# Mutating a minibinder against a Hoyosella cupin

The target is the Cupin 2 conserved barrel domain-containing protein from Hoyosella.

Target sequence: MKLVRAWQATVTAAVGVVLMPAIASATPSSGVQSELLGTIDVPVSLPSAPAGGTDVTFRRIEIAPGGYTGWHWHEGPVYALVAGGTLTRVLADCTEVVSPTGAVVEEVVGRSQRHNGVNQGDVPTVLFVAYLMPSGQPLSVDAEASDCT

Starting binder sequence: QKYELSEEELAKIESMSFDEILELFEDAFKEGNKKDLPEKFLYMIIKNSEDEYEVALLEAAMRKLQEEREKQ

This is the structural model for those sequences.
Amino acid sequence: MKLVRAWQATVTAAVGVVLMPAIASATPSSGVQSELLGTIDVPVSLPSAPAGGTDVTFRRIEIAPGGYTGWHWHEGPVYALVAGGTLTRVLADCTEVVSPTGAVVEEVVGRSQRHNGVNQGDVPTVLFVAYLMPSGQPLSVDAEASDCT
Amino acid sequence: QKYELSEEELAKIESMSFDEILELFEDAFKEGNKKDLPEKFLYMIIKNSEDEYEVALLEAAMRKLQEEREKQ
């Protein structure tokens, strides 16, 4: 837990926010650090995208206490292992799903399944994530927040 | 097939506790031995997945990882 170097991903997130218009519909991220572990191109198509292959991308993600991913959705299935802390996901219907260390989270495809990953705890949230995306698609697509107030 | 999980490998994964699997992931990351981390993560996902099509896709990914390592 103390072996994680936290500060490089914050710079990347800050750069992305600075380039966005002030009134964009997408929500920003905060306190998120990520590391690309590897990508595998598999010539097997996902049922949701029957043409082309699949990119399987692995990342380690760390969310500082009070940090959040921003609202987003995925073009393909995503699996996350919670390796430290607790992940709270705010779903499109404003339901909160709490996943502690040891949980395997499966995220469903599509914009209607948009969500925001939040660290509501006081220790880092650590995730190992596998993204199964149609080849050439981004790992996530920014989305507007649900009105949970 | 040549790159499918053997019955022995599957039995080994099924015998490991979640904490043991987490420790392998953490050690690989800390020691800079990240070559094995995707494979270990794929084992974890396969163990927990309910979608047979996604499992087959992930098994194909594992075979490709093993092939890439054998070339190095």

Every structure and binding outcome here is a computed prediction, and nothing has been measured.

1. What happens when the binder takes on two glutamates, L57E + A61E? Binding is predicted to diminish sharply relative to the starting design, which remains the reference. Both positions lie in the binder's fourth helix, where L57 rests against the target's V44, L46, T54 and L132, and A61 meets the target's I40. The variant has no reliably modelled binding pose, so its new contacts are unknown. A likely explanation is the cost of pulling charged side chains out of water and onto a mostly hydrophobic patch, though this pairing cannot show how much each mutation contributes.

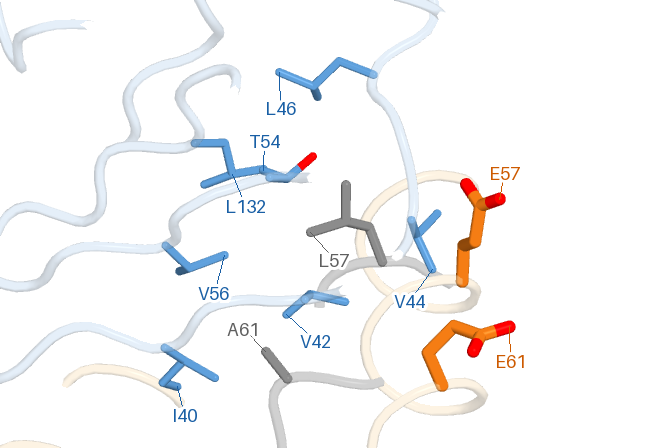
L57E + A61E laid onto the reference pose near target I40, V44, L46 and L132, with old side chains in gray, new ones in orange and target residues in blue. Throughout, dashed lines are the polar contacts of just the one model drawn; the description keeps to bonds found in a majority of the models.

2. What does F29Y do in the binder's second helix? It is predicted to boost binding, and this variant becomes the reference. The phenylalanine lies against the target's E35, L37 and R60, a partly charged neighborhood. Tyrosine keeps the contacts with E35 and R60, trades target L37 for F128, and adds a hydrogen bond to E35. Its hydroxyl probably explains the gain, giving the target's carboxylate a polar partner while the ring still provides a flat packing surface.

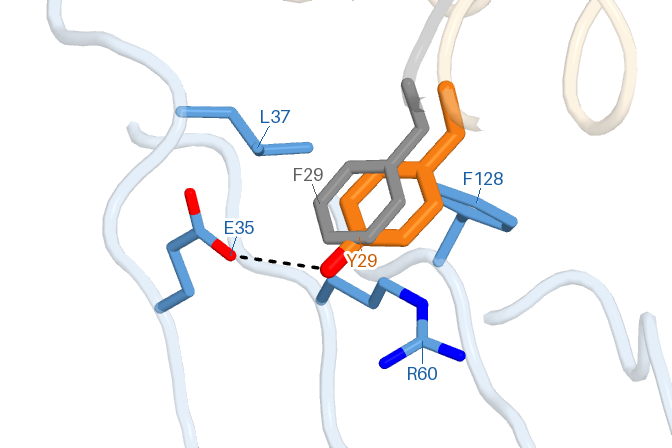
F29Y beside target E35, L37, R60 and F128.

3. How does the fourth helix respond to A61M? The mutation is predicted to diminish binding, so alanine stays. Where alanine touches the target's I40, methionine reaches instead to V42, V44, T54, V56 and L132. Much of that surface already serves the binder's L57, which loses its contact with target V42. The longer side chain may be crowding an occupied space, a reminder that touching more of the target need not mean fitting it better.

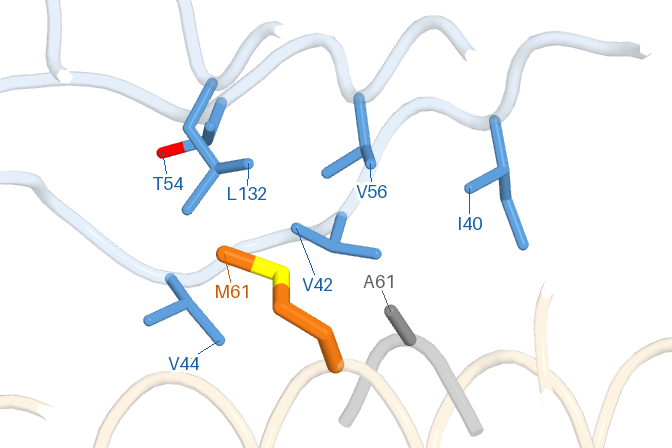
A61M among target I40, V42, V44, T54, V56 and L132.

4. Does swapping leucine for its isomer, L57I, matter? Yes, it is predicted to boost binding, and it joins F29Y in the reference. Both side chains contact the target's V44, L46 and T54, but isoleucine exchanges V42 for L132. Nearby, binder S49 gains a hydrogen bond to target Y79 and binder A61 reaches target V56, while binder Y53 loses its hydrogen bond to the backbone of target S45. Size and hydrophobicity hardly change, so shape is the likely cause: branching closer to the backbone may seat the helix more comfortably.

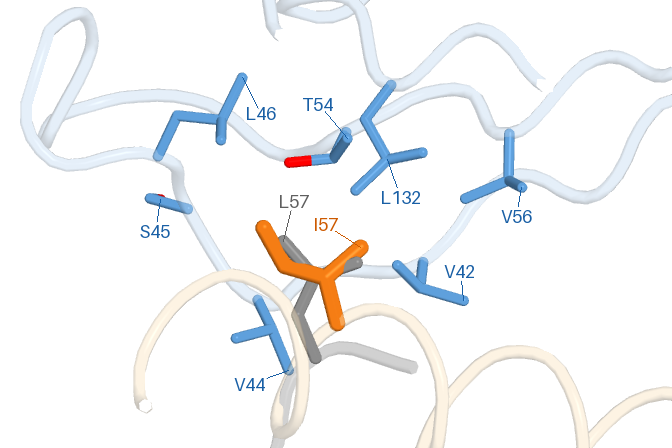
L57I with target V42, V44, L46, T54 and L132.

5. What comes of replacing a second-helix ring through F25L? Predicted binding is essentially unchanged, and the reference keeps phenylalanine. F25 lies against the target's L81 and F128, whereas leucine reaches only F128. The binder's Y29 also slips away from that target ring. A smaller hydrophobic side chain seems adequate here, perhaps because other binder residues also cover target L81.

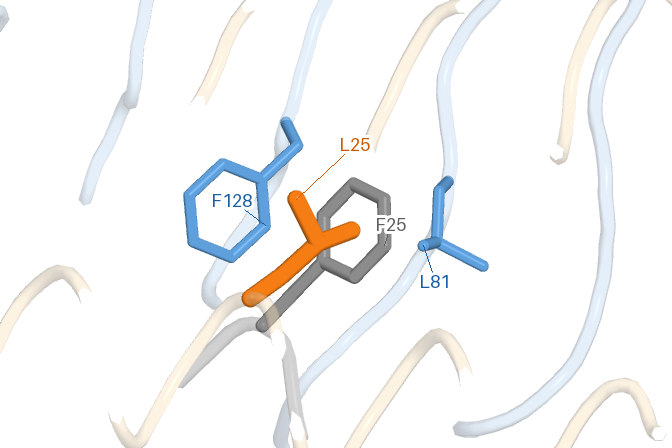
F25L next to target L81 and F128.

6. How does a branched side chain fare with A61L? A large drop in binding is predicted, and the mutation is set aside. In the reference, A61 sits against the target's I40 and V56. Leucine keeps V56 but shifts from I40 to V42, and further along the helix binder E54 loses its packing against target Y79 and L132. Taken with A61M, this suggests that the helix passes close to the target here, so that extra bulk disturbs its neighbors even when the chemistry is compatible.

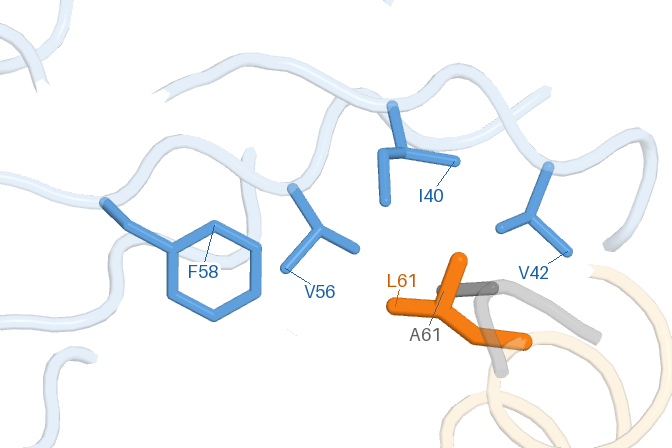
A61L near target I40, V42, V56 and F58.

7. What if a fourth-helix glutamate turns hydrophobic, as in E54I? This is predicted to diminish binding, leaving the reference as it is. Glutamate contacts the target's P77, Y79 and L132 and forms a hydrogen bond with Y79. Isoleucine touches the same residues but cannot make that bond. The bond from binder S49 to target Y79 disappears too, as does the contact between binder I57 and target L132. The tyrosine's hydroxyl may be left partly covered with no polar partner to compensate.

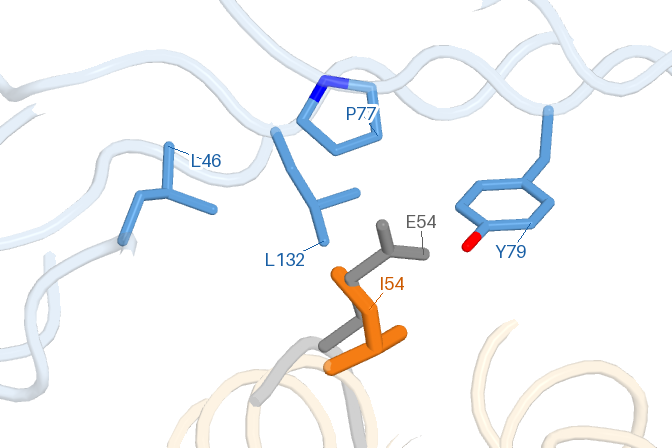
E54I beside target L46, P77, Y79 and L132.

8. What is the effect of F41W in the binder's third helix? Predicted binding diminishes, so phenylalanine is retained. F41 sits on a hydrophobic stretch of the target's strands formed by F58, L81, F128, V129 and A130. Tryptophan keeps most of these contacts, loses V129 and spreads onto Y79, A80 and V104, while binder Y29 loses touch with target F128. The contacts alone give no clear cause, but phenylalanine may already fill this site, leaving a larger ring to fit at its neighbors' expense.

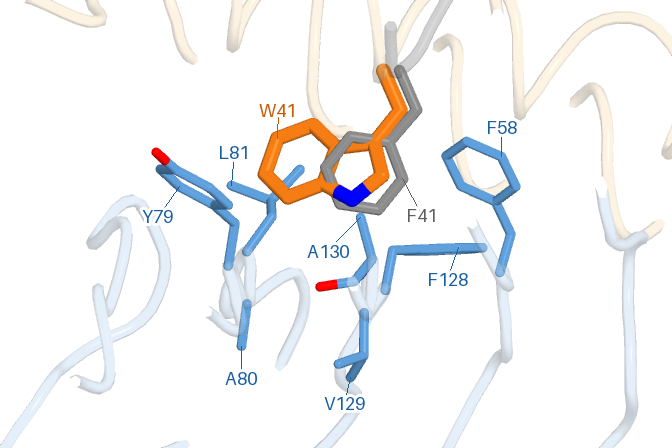
F41W among target F58, Y79, L81, F128 and A130.

9. How does an aromatic ring compare with isoleucine in I57F? It is predicted to diminish binding greatly, and isoleucine stays in the reference. Phenylalanine retains the contacts with target V44, L46, T54 and L132 and adds V42 and V56. However, binder E54 comes away from target P77 and L132, and binder S49 loses its hydrogen bond to target Y79. As at position 61, a bulkier residue probably shifts the fourth helix enough to spoil interactions elsewhere.

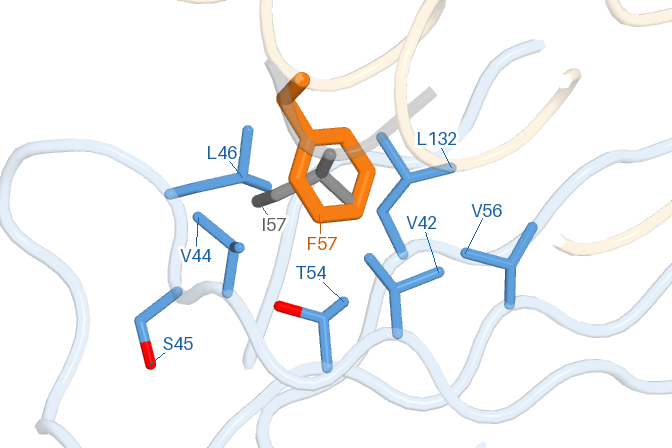
I57F with target V42, V44, L46, T54, V56 and L132.

10. What does the combination M44W + E54M do? Together the mutations are predicted to diminish binding, and neither is kept. In the third helix, tryptophan preserves M44's contact with target L81 and adds V104. At binder position 54, methionine leaves the target's P77, Y79 and L132 for the loop residues L46 and P47. Target Y79 thereby loses its hydrogen bond with position 54, and its bond with binder S49 goes as well. The resemblance to E54I makes E54M a plausible cause, but the effect of M44W is not isolated.

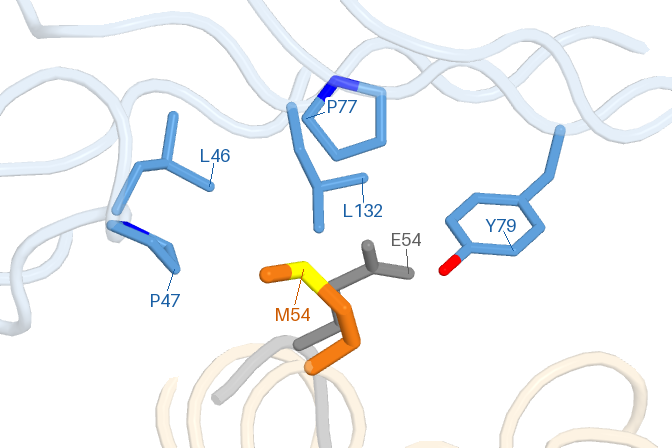
E54M near target L46, P47, P77, Y79 and L132.

11. What follows from enlarging two rings with F25W + Y53W? The pair is predicted to diminish binding, so the reference stands. W25 keeps the contact with target F128 but gives up L81, and binder M44 also loses touch with L81. In the fourth helix, W53 meets only target P47, just as tyrosine does. The larger rings find no new partners and may simply be harder to accommodate. Losing L81 from position 25 is unlikely to be the whole story, since F25L does so with no clear penalty.

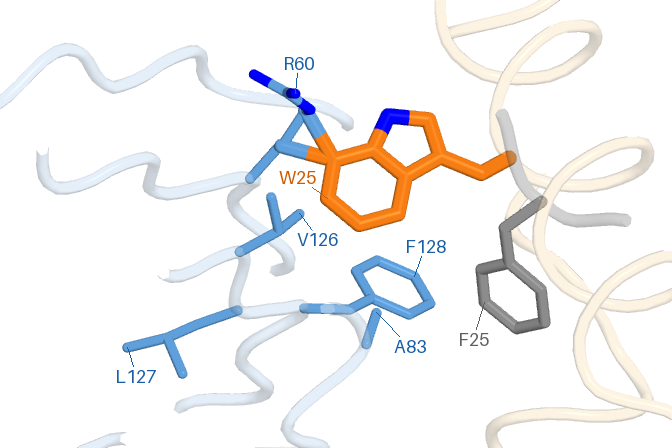
F25W near target R60, A83, V126 and F128, with the reference binder laid onto the variant's pose.

12. What does a single glutamate do in I57E? It is predicted to diminish binding severely and is not carried forward. Isoleucine nestles among the target's V44, L46, T54 and L132, whereas the glutamate variant cannot be placed on the target with any certainty. A charge at position 57 is thus enough to reproduce the kind of loss seen with L57E + A61E, presumably because this patch offers no positive partner for a buried carboxylate.

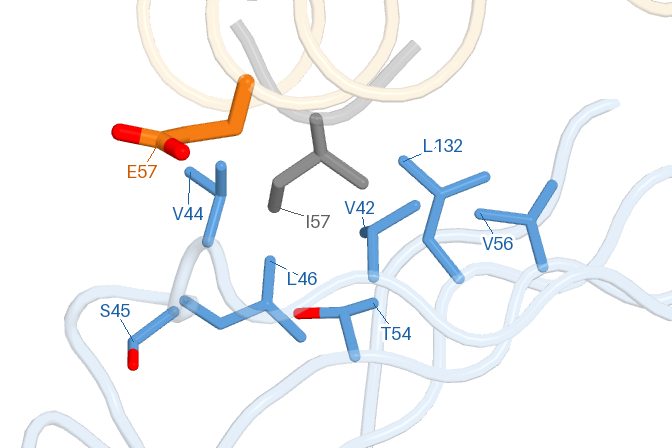
I57E laid onto the reference pose among target V44, L46, T54 and L132.

13. How does the binder respond to F18D + Y53G? Predicted binding holds about steady, and the reference is unchanged. F18, in the second helix, touches target V104, and Y53 touches target P47. Neither aspartate nor glycine keeps a consistent contact with the target. Since both rings can go at once, their contacts appear peripheral, although opposing effects of the two mutations cannot be excluded.

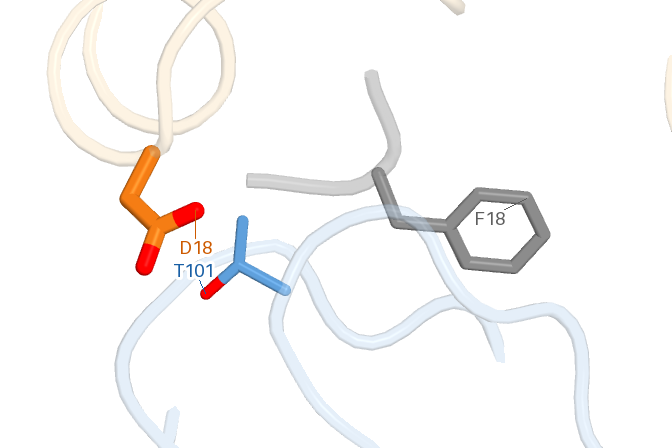
F18D and target T101, with the reference binder laid onto the variant's pose.

14. What about L58N + K64H, both in the fourth helix? They leave predicted binding much the same and are not adopted. L58 leans on target L132, while asparagine only grazes V56 and L132. Histidine keeps K64's contact with target I40 but lacks its hydrogen bond to the backbone of target D41. These interactions may be modest, or their loss may be offset in the third helix, where binder M44 now reaches target Y79 and binder I45 reaches target A130.

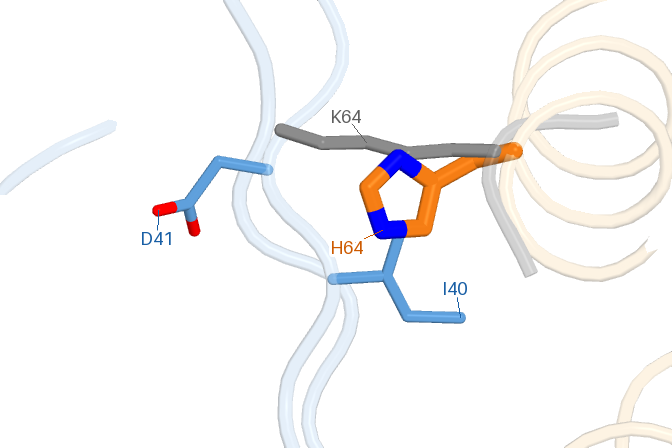
K64H beside target I40 and D41.

15. Does L22F in the second helix make a difference? Predicted binding barely moves, so the reference keeps leucine. Both side chains rest on the target's L81 and A83. Nearby, binder Y29 switches its hydrogen bond from target E35 to R60. There seems to be room for a ring at position 22, but it reaches no new target residue and brings no evident benefit.

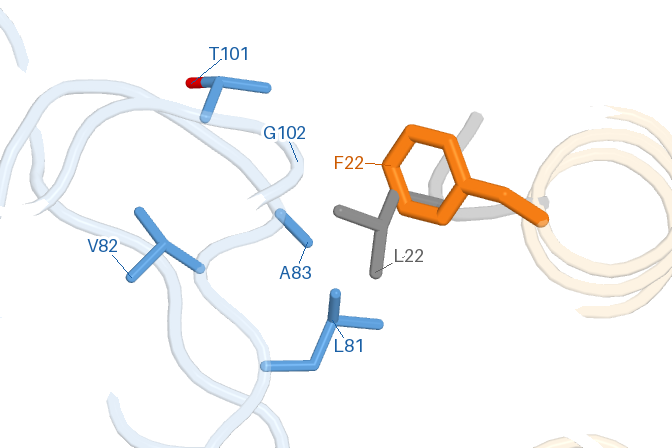
L22F with target L81, V82, A83, T101 and G102.

16. What happens with L22A + E54H? The pair is predicted to boost binding greatly, and this variant becomes the reference. Alanine still touches target L81 and A83 despite its size. Histidine, like glutamate, contacts target P77, Y79 and L132 and hydrogen bonds to Y79. Elsewhere, binder L58 gains target V56 and binder M44 loses target L81. Such small contact changes do not explain so large a gain. Histidine may help by keeping the hydrogen bond while removing a negative charge, which in the starting design lies near target E106. Alanine may let the second helix settle more closely. Neither mutation is tested alone, so the credit belongs to the pair.

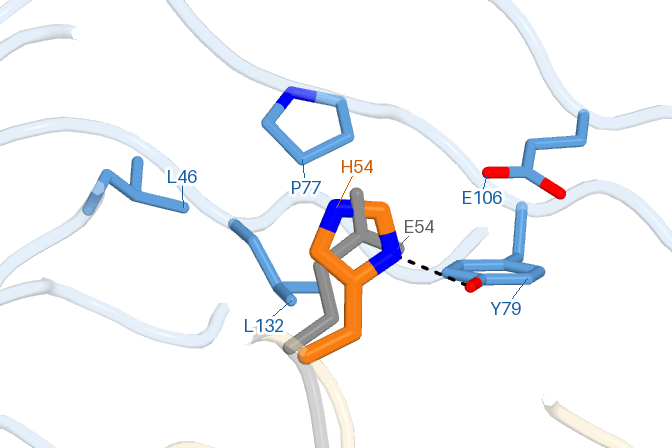
E54H among target L46, P77, Y79, E106 and L132.

The best design overall carries L22A + F29Y + E54H + L57I. It is predicted to bind far better than the starting design, and its interface is modelled with confidence.

Final binder sequence: QKYELSEEELAKIESMSFDEIAELFEDAYKEGNKKDLPEKFLYMIIKNSEDEYHVAILEAAMRKLQEEREKQ

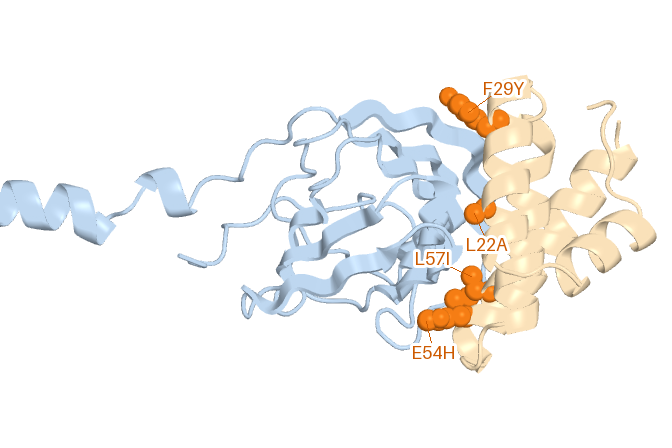
The whole final complex, with the target in pale blue, the binder in pale orange and the side chains of L22A + F29Y + E54H + L57I as orange spheres.

For this target, the predictions favor hydrophobic side chains of carefully matched size at the heart of the interface. Phenylalanine at binder position 41 suits the strand surface around target F58, L81 and F128. Isoleucine at 57 fits the patch formed by target V44, L46, T54 and L132, and a small alanine at 61 suits the close approach to target I40 and V56.

Beside that core, the predictions favor residues that can both pack and hydrogen bond: tyrosine at binder position 29 for target E35, and a polar partner at 54 for target Y79, with histidine faring best when accompanied by alanine at 22. Binder positions 18, 53, 58 and 64 appear more forgiving, though they are changed only in pairs, and 25 accepts leucine as well as phenylalanine.

The predictions argue against a negative charge or an aromatic ring at binder position 57, extra bulk at 41 or 61, and a purely hydrophobic residue at 54. Several larger side chains touch more of the target yet diminish predicted binding, so a mutation is best judged by what happens to its neighbors as well as by its own contacts.